Shaping a nanobody against a STAS domain-containing protein

The starting design is a nanobody that sits against the strands of its target, a STAS domain-containing protein. All structures and binding effects here are computed, and experiments would be needed to confirm them.

Target: MTTDPGFHYEIEKTQDDIKGRITTVTCHGRLTSEKASKFKEAIKPIIADGGKIIVDFADVSYLDSSGLGALVGVKVSALHKGLCTLDLINISDRIKDLLRLANLTKLFSS

Starting nanobody: EVQLVESGGGLVQAGGSLRLSCAASGSTLGILILRWYRQAPGKQRELVASIFPSGRTYYVDSVKGRFTISRDNAENTLYLQMNSLKPEDTAVYYCWDLRYLEGLEQYWGQGTQVTVSS

The two are predicted to dock like this:
């Protein structure tokens, strides 16, 4: 049994008079295959509600290919939904490099 | 123009306490996430503590139990109470304010030096 708590997140919802709903998803740890699908399932209903979604990676040290796929998936779903934006912020230099190598920097540009 | 100004830093002996303040001018403090970061000489800036819109807080393990982040809306000020200070806590401390204005914007203070002597 590992002592690594793994990936986890907290969701905070705020209502702005002009901007509407703003949902902040604050993430911690390492986004890997066992957690990637849970992350997608957490974001899915937030996308369905619409509005502005901020995914904060300030405390995320690592992601693998499944984690990257999950990030792409939720971003694409938000774009497809319409009237929904998803911003990924506070990405480590390592994760920025992964996005660049995968040719995904523009997808997360905002 | 939004400005964040930290204060309360200084030289303190190990085991001592300091209270850092971050006063906002040009606007009220943001309603999303507020944070303290720190940067020791030769090291990357690291997260120290966060306070969320609900009032929930988060602390990195190295400061948990010793530091407390809080905000006072009447004073338009973010605080970091630092107790049981260690030499390892020596750093420049920065406040950080996330806002949604024209777009998503992050504001940084200029920093306040904390030096903990053994």
């Amino acid at each position: 049994m590992t002592t690594d708590p793994g990936f986890h997140y907290e969701i905070e919802k705020t209502q702005d008079d002009i901007k509407g709903r703003i949902t902040t998803v604050t993430c911690h740890g390492r986004l890997t295959s066992e957690k990637a699908s849970k992350f997608k399932e957490a974001i899915k209903p937030i996308i369905a509600d619409g509005g502005k979604i901020i995914v904060d990676f300030a405390d995320v040290s690592y992601l693998d290919s499944s984690g990257l796929g999950a990030l792409v998936g939720v971003k694409v779903s938000a774009l497809h939904k319409g009237l929904c934006t998803l911003d990924l912020i506070n990405i480590s230099d390592r994760i920025k490099d992964l996005l660049r190598l995968a040719n995904l920097t523009k997808l997360f540009s905002s | 123009e939004v400005q964040l100004v930290e204060s309360g830093g200084g030289l303190v002996q190990a085991g001592g306490s300091l209270r850092l303040s971050c006063a906002a001018s040009g606007s009220t403090l943001g309603i999303l996430i507020l944070r303290w970061y720190r940067q020791a000489p030769g090291k990357q800036r690291e997260l120290v503590a966060s306070i969320f819109p609900s009032g929930r807080t988060y602390y990195v393990d190295s400061v948990k139990g010793r530091f407390t982040i809080s905000r006072d809306n009447a004073e338009n000020t973010l605080y970091l109470q630092m107790n049981s200070l260690k030499p390892e806590d020596t750093a420049v401390y920065y406040c950080w304010d996330l806002r949604y204005l024209e777009g998503l914007e992050q504001y940084w203070g200029q920093g306040t030096q904390v030096t903990v002597s053994s």

Numbering runs sequentially along each chain, without an antibody numbering scheme. The binder's CDR1 rests on the target's T14, I22 and T24 and forms a salt bridge with D56. CDR2 meets a polar stretch that includes the target's E10, E12, H28 and D59. CDR3 covers the target's hydrophobic I22, I54 and I89, bordered by K19, K52 and D87. Each mutant is made from the running best and compared with it, and every replacement is in the binder.

1. Q: L104 in CDR3 packs on the target's I54 and D87. Assume L104I is introduced. Is binding predicted to drop? A: No, it is predicted to rise sharply, and this becomes the running best. Isoleucine keeps those contacts and adds the target's I89, so branching nearer the backbone probably fits this patch better. The gain comes despite the binder's R56 losing its salt bridge to E10 and Y100 its hydrogen bond to D87.

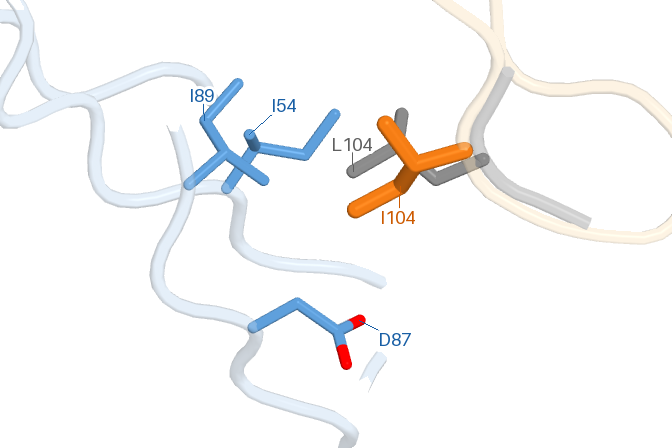
L104I beside the target's I54, D87 and I89, with the old side chain gray, the new one orange and target residues blue. Here and below, any dashes link polar atoms that lie close in one sampled model; the text follows the consensus of the predictions, so the two can differ.

2. Q: I33 in CDR1 rests on the target's T24, while R56 in CDR2 grazes E10 and E12. Is I33L+R56Y a stronger binder than the running best, or a weaker one? A: A weaker one, by prediction. Leucine brushes the target's T26 and D56, and tyrosine packs on E10. Removing a positive charge near glutamates may hurt, though this mutant alone cannot separate the replacements.

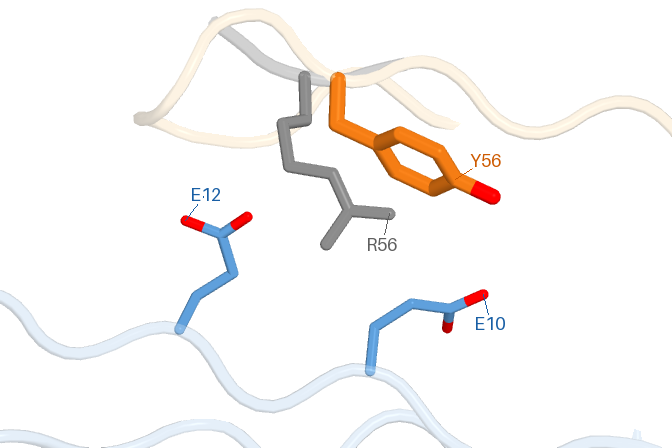
R56Y with the target's E10 and E12.

3. Q: In CDR3, Y100 lies on the target's I22, K52 and I54, and L101 just reaches K19. Does Y100R+L101T weaken or strengthen the grip? A: It greatly weakens the predicted grip. Arginine keeps the packing, forms a salt bridge with the target's D87 and hydrogen-bonds to T85, but brings positive charge close to K52. Threonine only skims K19 and K52, and the binder's framework L47 leaves D59. Repulsion may contribute, though either replacement could be responsible.

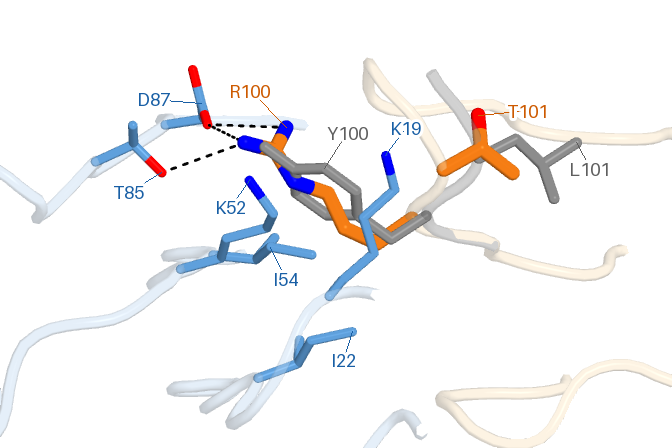
Y100R+L101T among the target's K19, I22, K52, I54, T85 and D87.

4. Q: Would L101F, at that light CDR3 contact with the target's K19, tighten or loosen the grip? A: Loosen it, the prediction says. Phenylalanine makes a backbone hydrogen bond to K19, but its ring finds nothing to pack on. The contacts do not explain the loss.

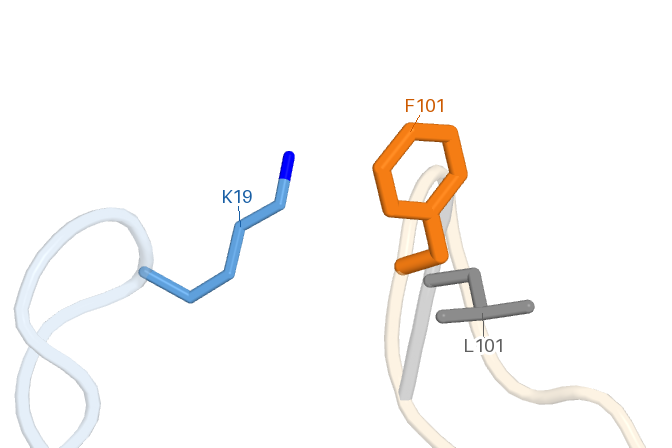
L101F near the target's K19.

5. Q: R35 in CDR1 forms the salt bridge with the target's D56, and Y100 covers I22, K52 and I54. Is R35K+Y100I worth making? A: Probably not; binding is predicted to fall steeply. Lysine keeps the bridge and isoleucine keeps the packing, adding the target's K19, while the binder's I31 slips off T14. Arginine's broad charged tip or tyrosine's flat ring may matter, but their effects cannot be separated.

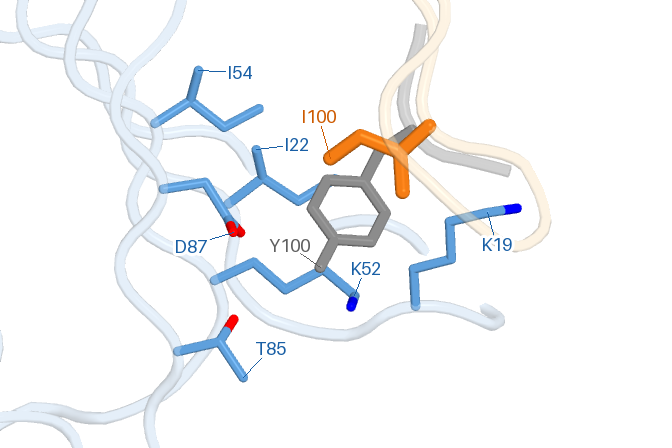
Y100I among the target's K19, I22, K52, I54, T85 and D87.

6. Q: In CDR3, W96 grazes the target's D56 and N90, and I104 packs on I54, D87 and I89. Assume W96T+I104L is introduced. Is binding predicted to drop? A: Yes, heavily, and the binder can no longer be placed reliably on the target. Restoring leucine undoes the earlier gain, and losing tryptophan may add to the damage.

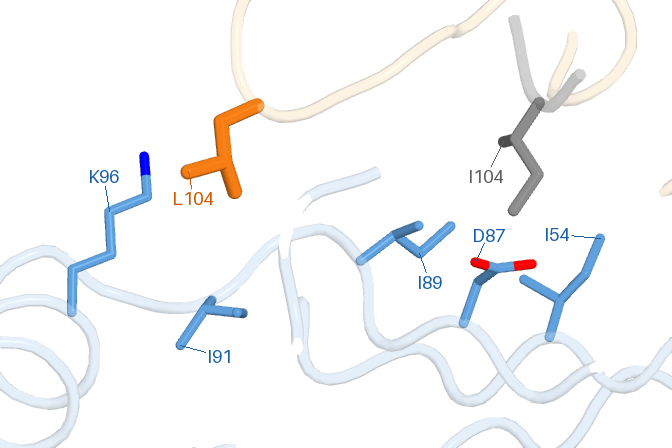
I104L, overlaid on the running best's pose, with the target's I54, D87, I89, I91 and K96.

7. Q: With W96S alone replacing the light contact on the target's D56 and N90, is the binder stronger or weaker? A: Much weaker, as modelled. Serine makes no lasting target contact, and the binder's S54 loses its backbone hydrogen bond to E12. Since tryptophan touches the target so little, its bulk probably supports the binder's own shape.

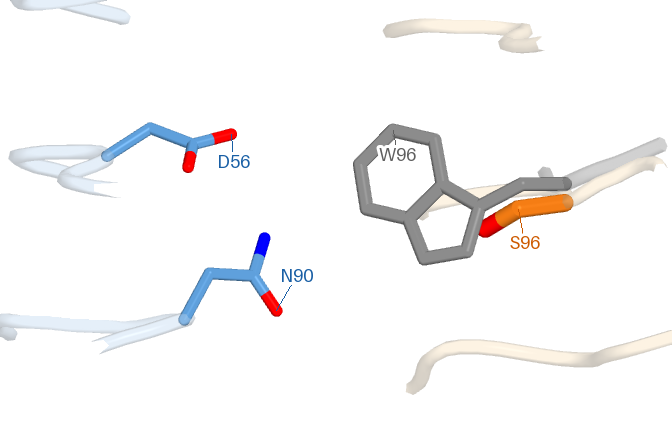
W96S with the target's D56 and N90.

8. Q: S54 in CDR2 hydrogen-bonds to the target's E12 through side chain and backbone. Does S54G weaken or strengthen the grip? A: It weakens the computed grip severely. Glycine holds no steady contact. It lacks the hydroxyl that suits a carboxylate, and its flexibility may release the backbone bond too.

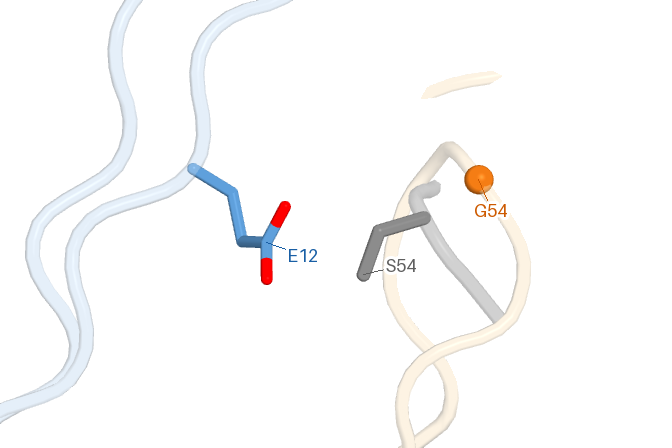
S54G beside the target's E12.

9. Q: I104 sits on the target's I54, D87 and I89. Would I104F tighten or loosen the grip? A: Loosen it greatly, by prediction. The ring adds the target's I22, K52 and I53 but leaves I89, while the binder's Y100 loses I54 and L47 loses D59. Phenylalanine seems to crowd its neighbor, so touching more does not mean fitting better.

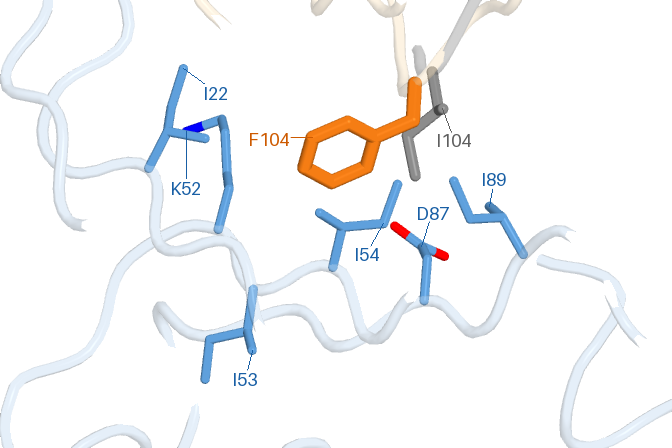
I104F among the target's I22, K52, I53, I54, D87 and I89.

10. Q: I33 rests on the target's T24. Is I33L worth making by itself? A: Probably, yes. A gain in binding is predicted, and this mutant becomes the running best. Leucine trades T24 for light contact with the target's T26 and D56, which hardly explains the gain. The result does point to R56Y as the liability in mutant 2.

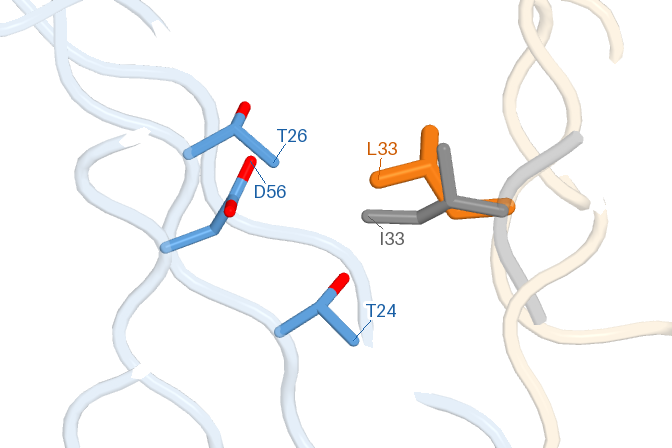
I33L with the target's T24, T26 and D56.

11. Q: I31 in CDR1 skims the target's T14, and Y58 in CDR2 packs and hydrogen-bonds against H28. Assume I31F+Y58R is introduced. Is binding predicted to drop? A: Yes, by a wide margin. Phenylalanine still only skims T14. Arginine packs on the target's E10 and H28, forming a salt bridge with E10 and a hydrogen bond to H8. Tyrosine's ring may suit H28 better, but neither replacement is isolated.

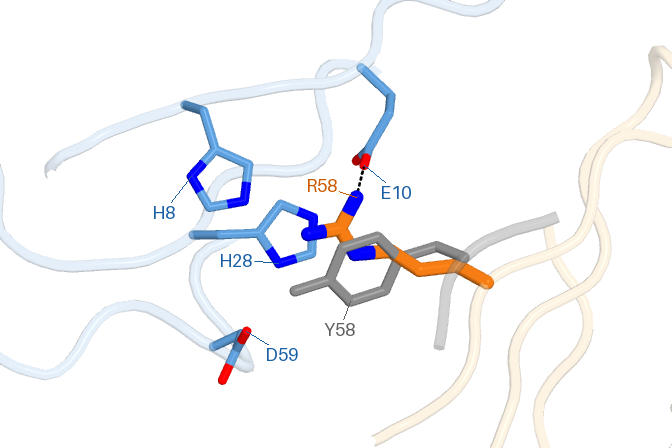
Y58R among the target's H8, E10, H28 and D59.

12. Q: Y100 covers the target's K19, I22, K52 and I54, and I104 covers I54, D87 and I89. Is Y100D+I104V a stronger binder or a weaker one? A: A far weaker one, in the model. Aspartate gains a salt bridge with K52 but leaves I54, valine falls short of I89, and the binder's S54 loses its backbone bond to E12. Together, the smaller side chains probably uncover too much hydrophobic surface.

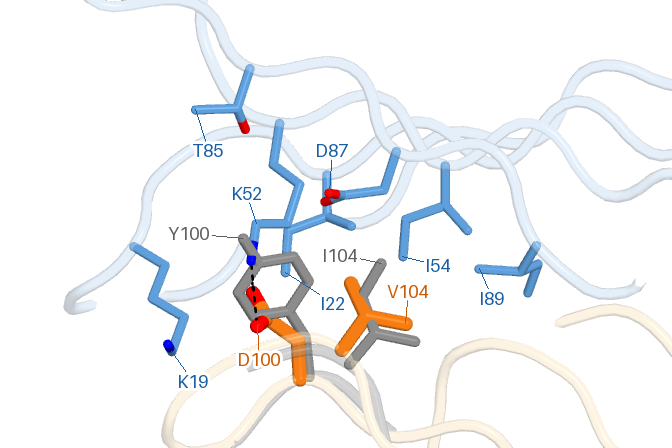
Y100D+I104V among the target's K19, I22, K52, I54, T85, D87 and I89.

13. Q: L98 in CDR3 packs on the target's I54 and I89. Does L98G weaken or strengthen the grip? A: It is predicted to weaken it drastically, and no dependable pose emerges. Glycine has no side chain to cover those isoleucines, so a hydrophobic anchor is probably lost.

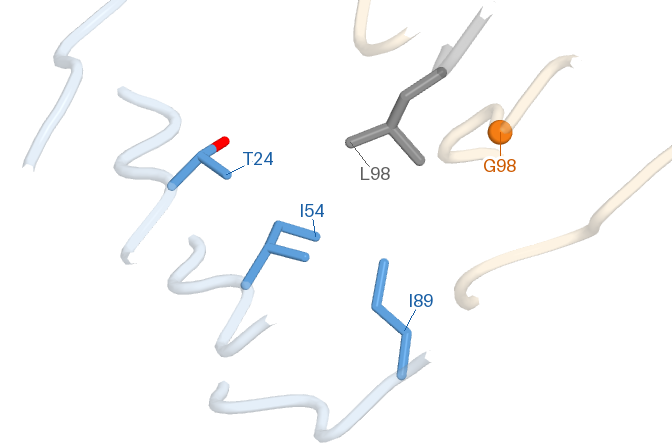
L98G with the target's T24, I54 and I89.

14. Q: I31 only brushes the target's T14. Would I31V tighten or loosen the grip? A: Neither, likely; predicted binding stays level, and the running best stands. Valine brushes T14 too, suggesting this edge position can spare a carbon. The binder's L98 loses contact with I54 at no evident cost.

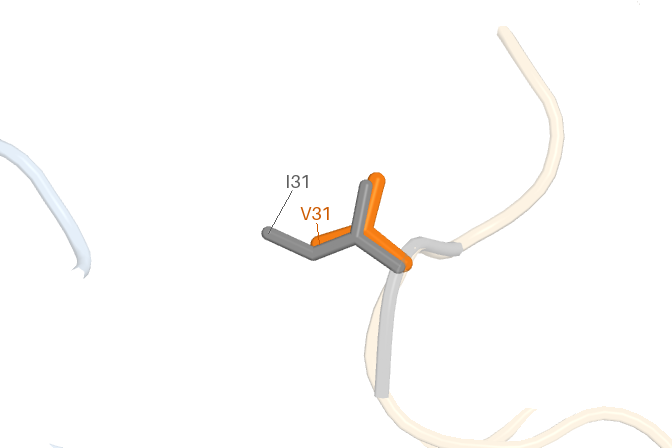
I31V, with no target residue near enough to be drawn.

15. Q: L33 lightly touches the target's T26 and D56, and Y100 covers K19, I22, K52 and I54. Is L33I+Y100F worth making? A: Probably not; binding is predicted to fall. Isoleucine returns to the target's T24, phenylalanine keeps tyrosine's packing, and the binder's L98 leaves I54. Undoing I33L could account for the loss, so the value of tyrosine's hydroxyl remains uncertain.

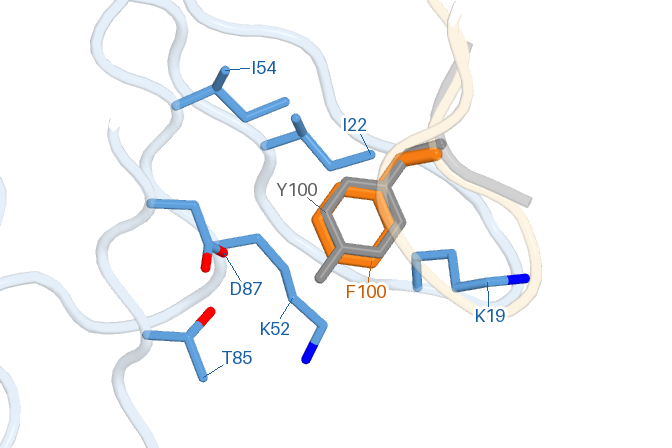
Y100F among the target's K19, I22, K52, I54, T85 and D87.

16. Q: In CDR2, F52 packs on the target's E10, E12 and T26, and P53 on E12 and T14. Assume F52L+P53A is introduced. Is binding predicted to drop? A: No, it is predicted to rise, making this the running best. Leucine keeps E10 and E12, while alanine grazes E12 and T14. The binder's L33 now packs on T26, and Y58 packs on D59 but loses its hydrogen bond to H28. The smaller pair may let its neighbors settle closer, though neither replacement can take the credit alone.

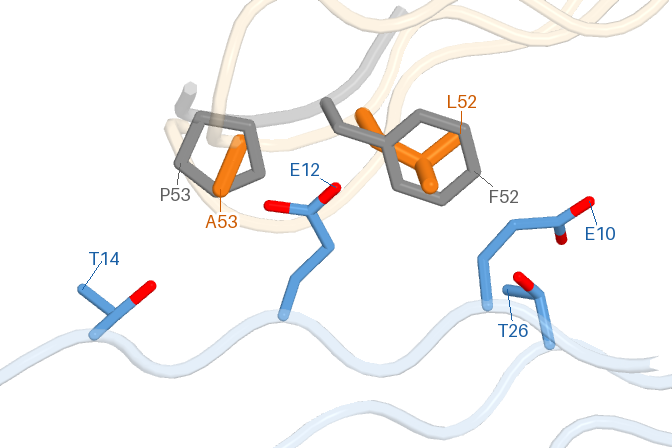
F52L+P53A with the target's E10, E12, T14 and T26.

17. Q: I31 still skims the target's T14. On this new background, is I31V a stronger binder or a weaker one? A: Neither; it is predicted to bind equivalently and is not kept. Valine makes the same faint contact, again suggesting that little rests on it.

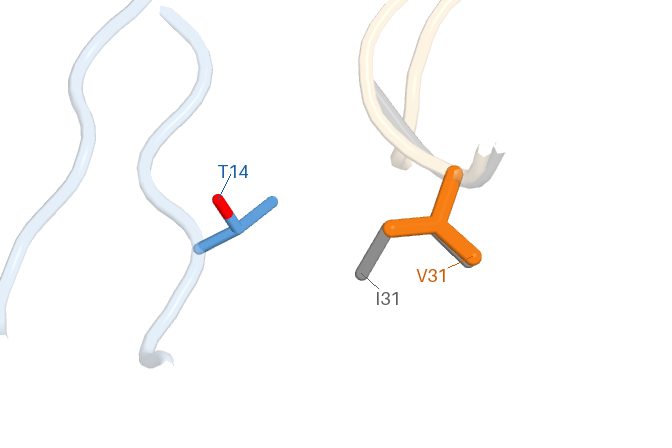
I31V near the target's T14.

18. Q: L98 lies against the target's I54 and I89. Does L98I weaken or strengthen the grip? A: It greatly weakens the predicted grip, leaving no trustworthy pose. Isoleucine matches leucine in size and is also hydrophobic, so shape probably matters here. The swap favored at position 104 does not carry over.

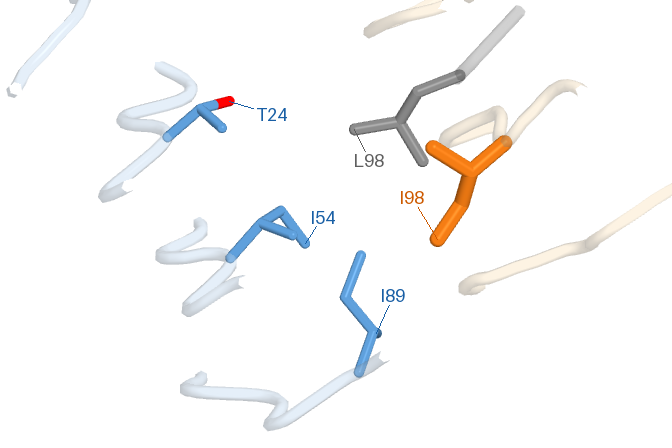
L98I with the target's T24, I54 and I89.

The overall best is mutant 16, carrying I33L+F52L+P53A+L104I. It has a confidently modelled interface and is predicted to bind far better than the start.

Final nanobody: EVQLVESGGGLVQAGGSLRLSCAASGSTLGILLLRWYRQAPGKQRELVASILASGRTYYVDSVKGRFTISRDNAENTLYLQMNSLKPEDTAVYYCWDLRYLEGIEQYWGQGTQVTVSS

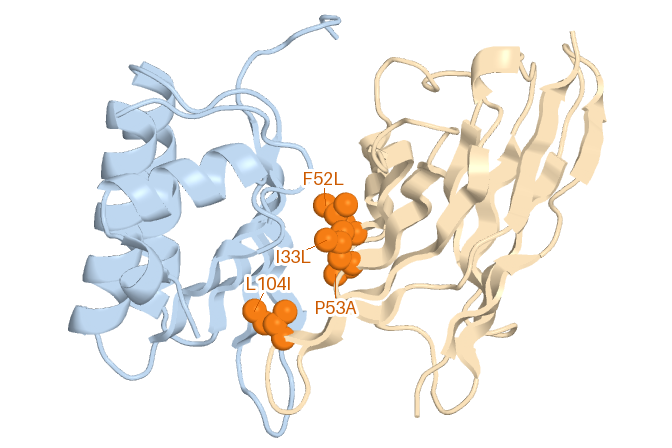
The whole final complex, with the target pale blue, the binder pale orange and side chains that differ from the start as orange spheres.

The predictions favor precisely shaped hydrophobic side chains over the target's I54 and I89: leucine at binder position 98 and isoleucine at 104. Beside them, Y100 covers the target's K19, I22, K52 and I54. Every mutant changing it fares worse, though each has a second replacement. Bulky W96 appears to matter despite little direct contact.

On the polar side, the predictions favor keeping the binder's S54 for hydrogen bonding to the target's E12 and, less certainly, R56 near E10, R35 at D56 and Y58 at H28 and D59. They prefer leucine at binder position 33, against the target's T26, and the L52 and A53 pair near E12. Position 31 accepts isoleucine or valine.

They argue against glycine at binder positions 54 or 98, isoleucine at 98, serine at 96, and phenylalanine at 101 or 104. Mutants that gain a salt bridge at 58 or 100 also fare worse, so on this target a new charge pair is no assurance of better predicted binding.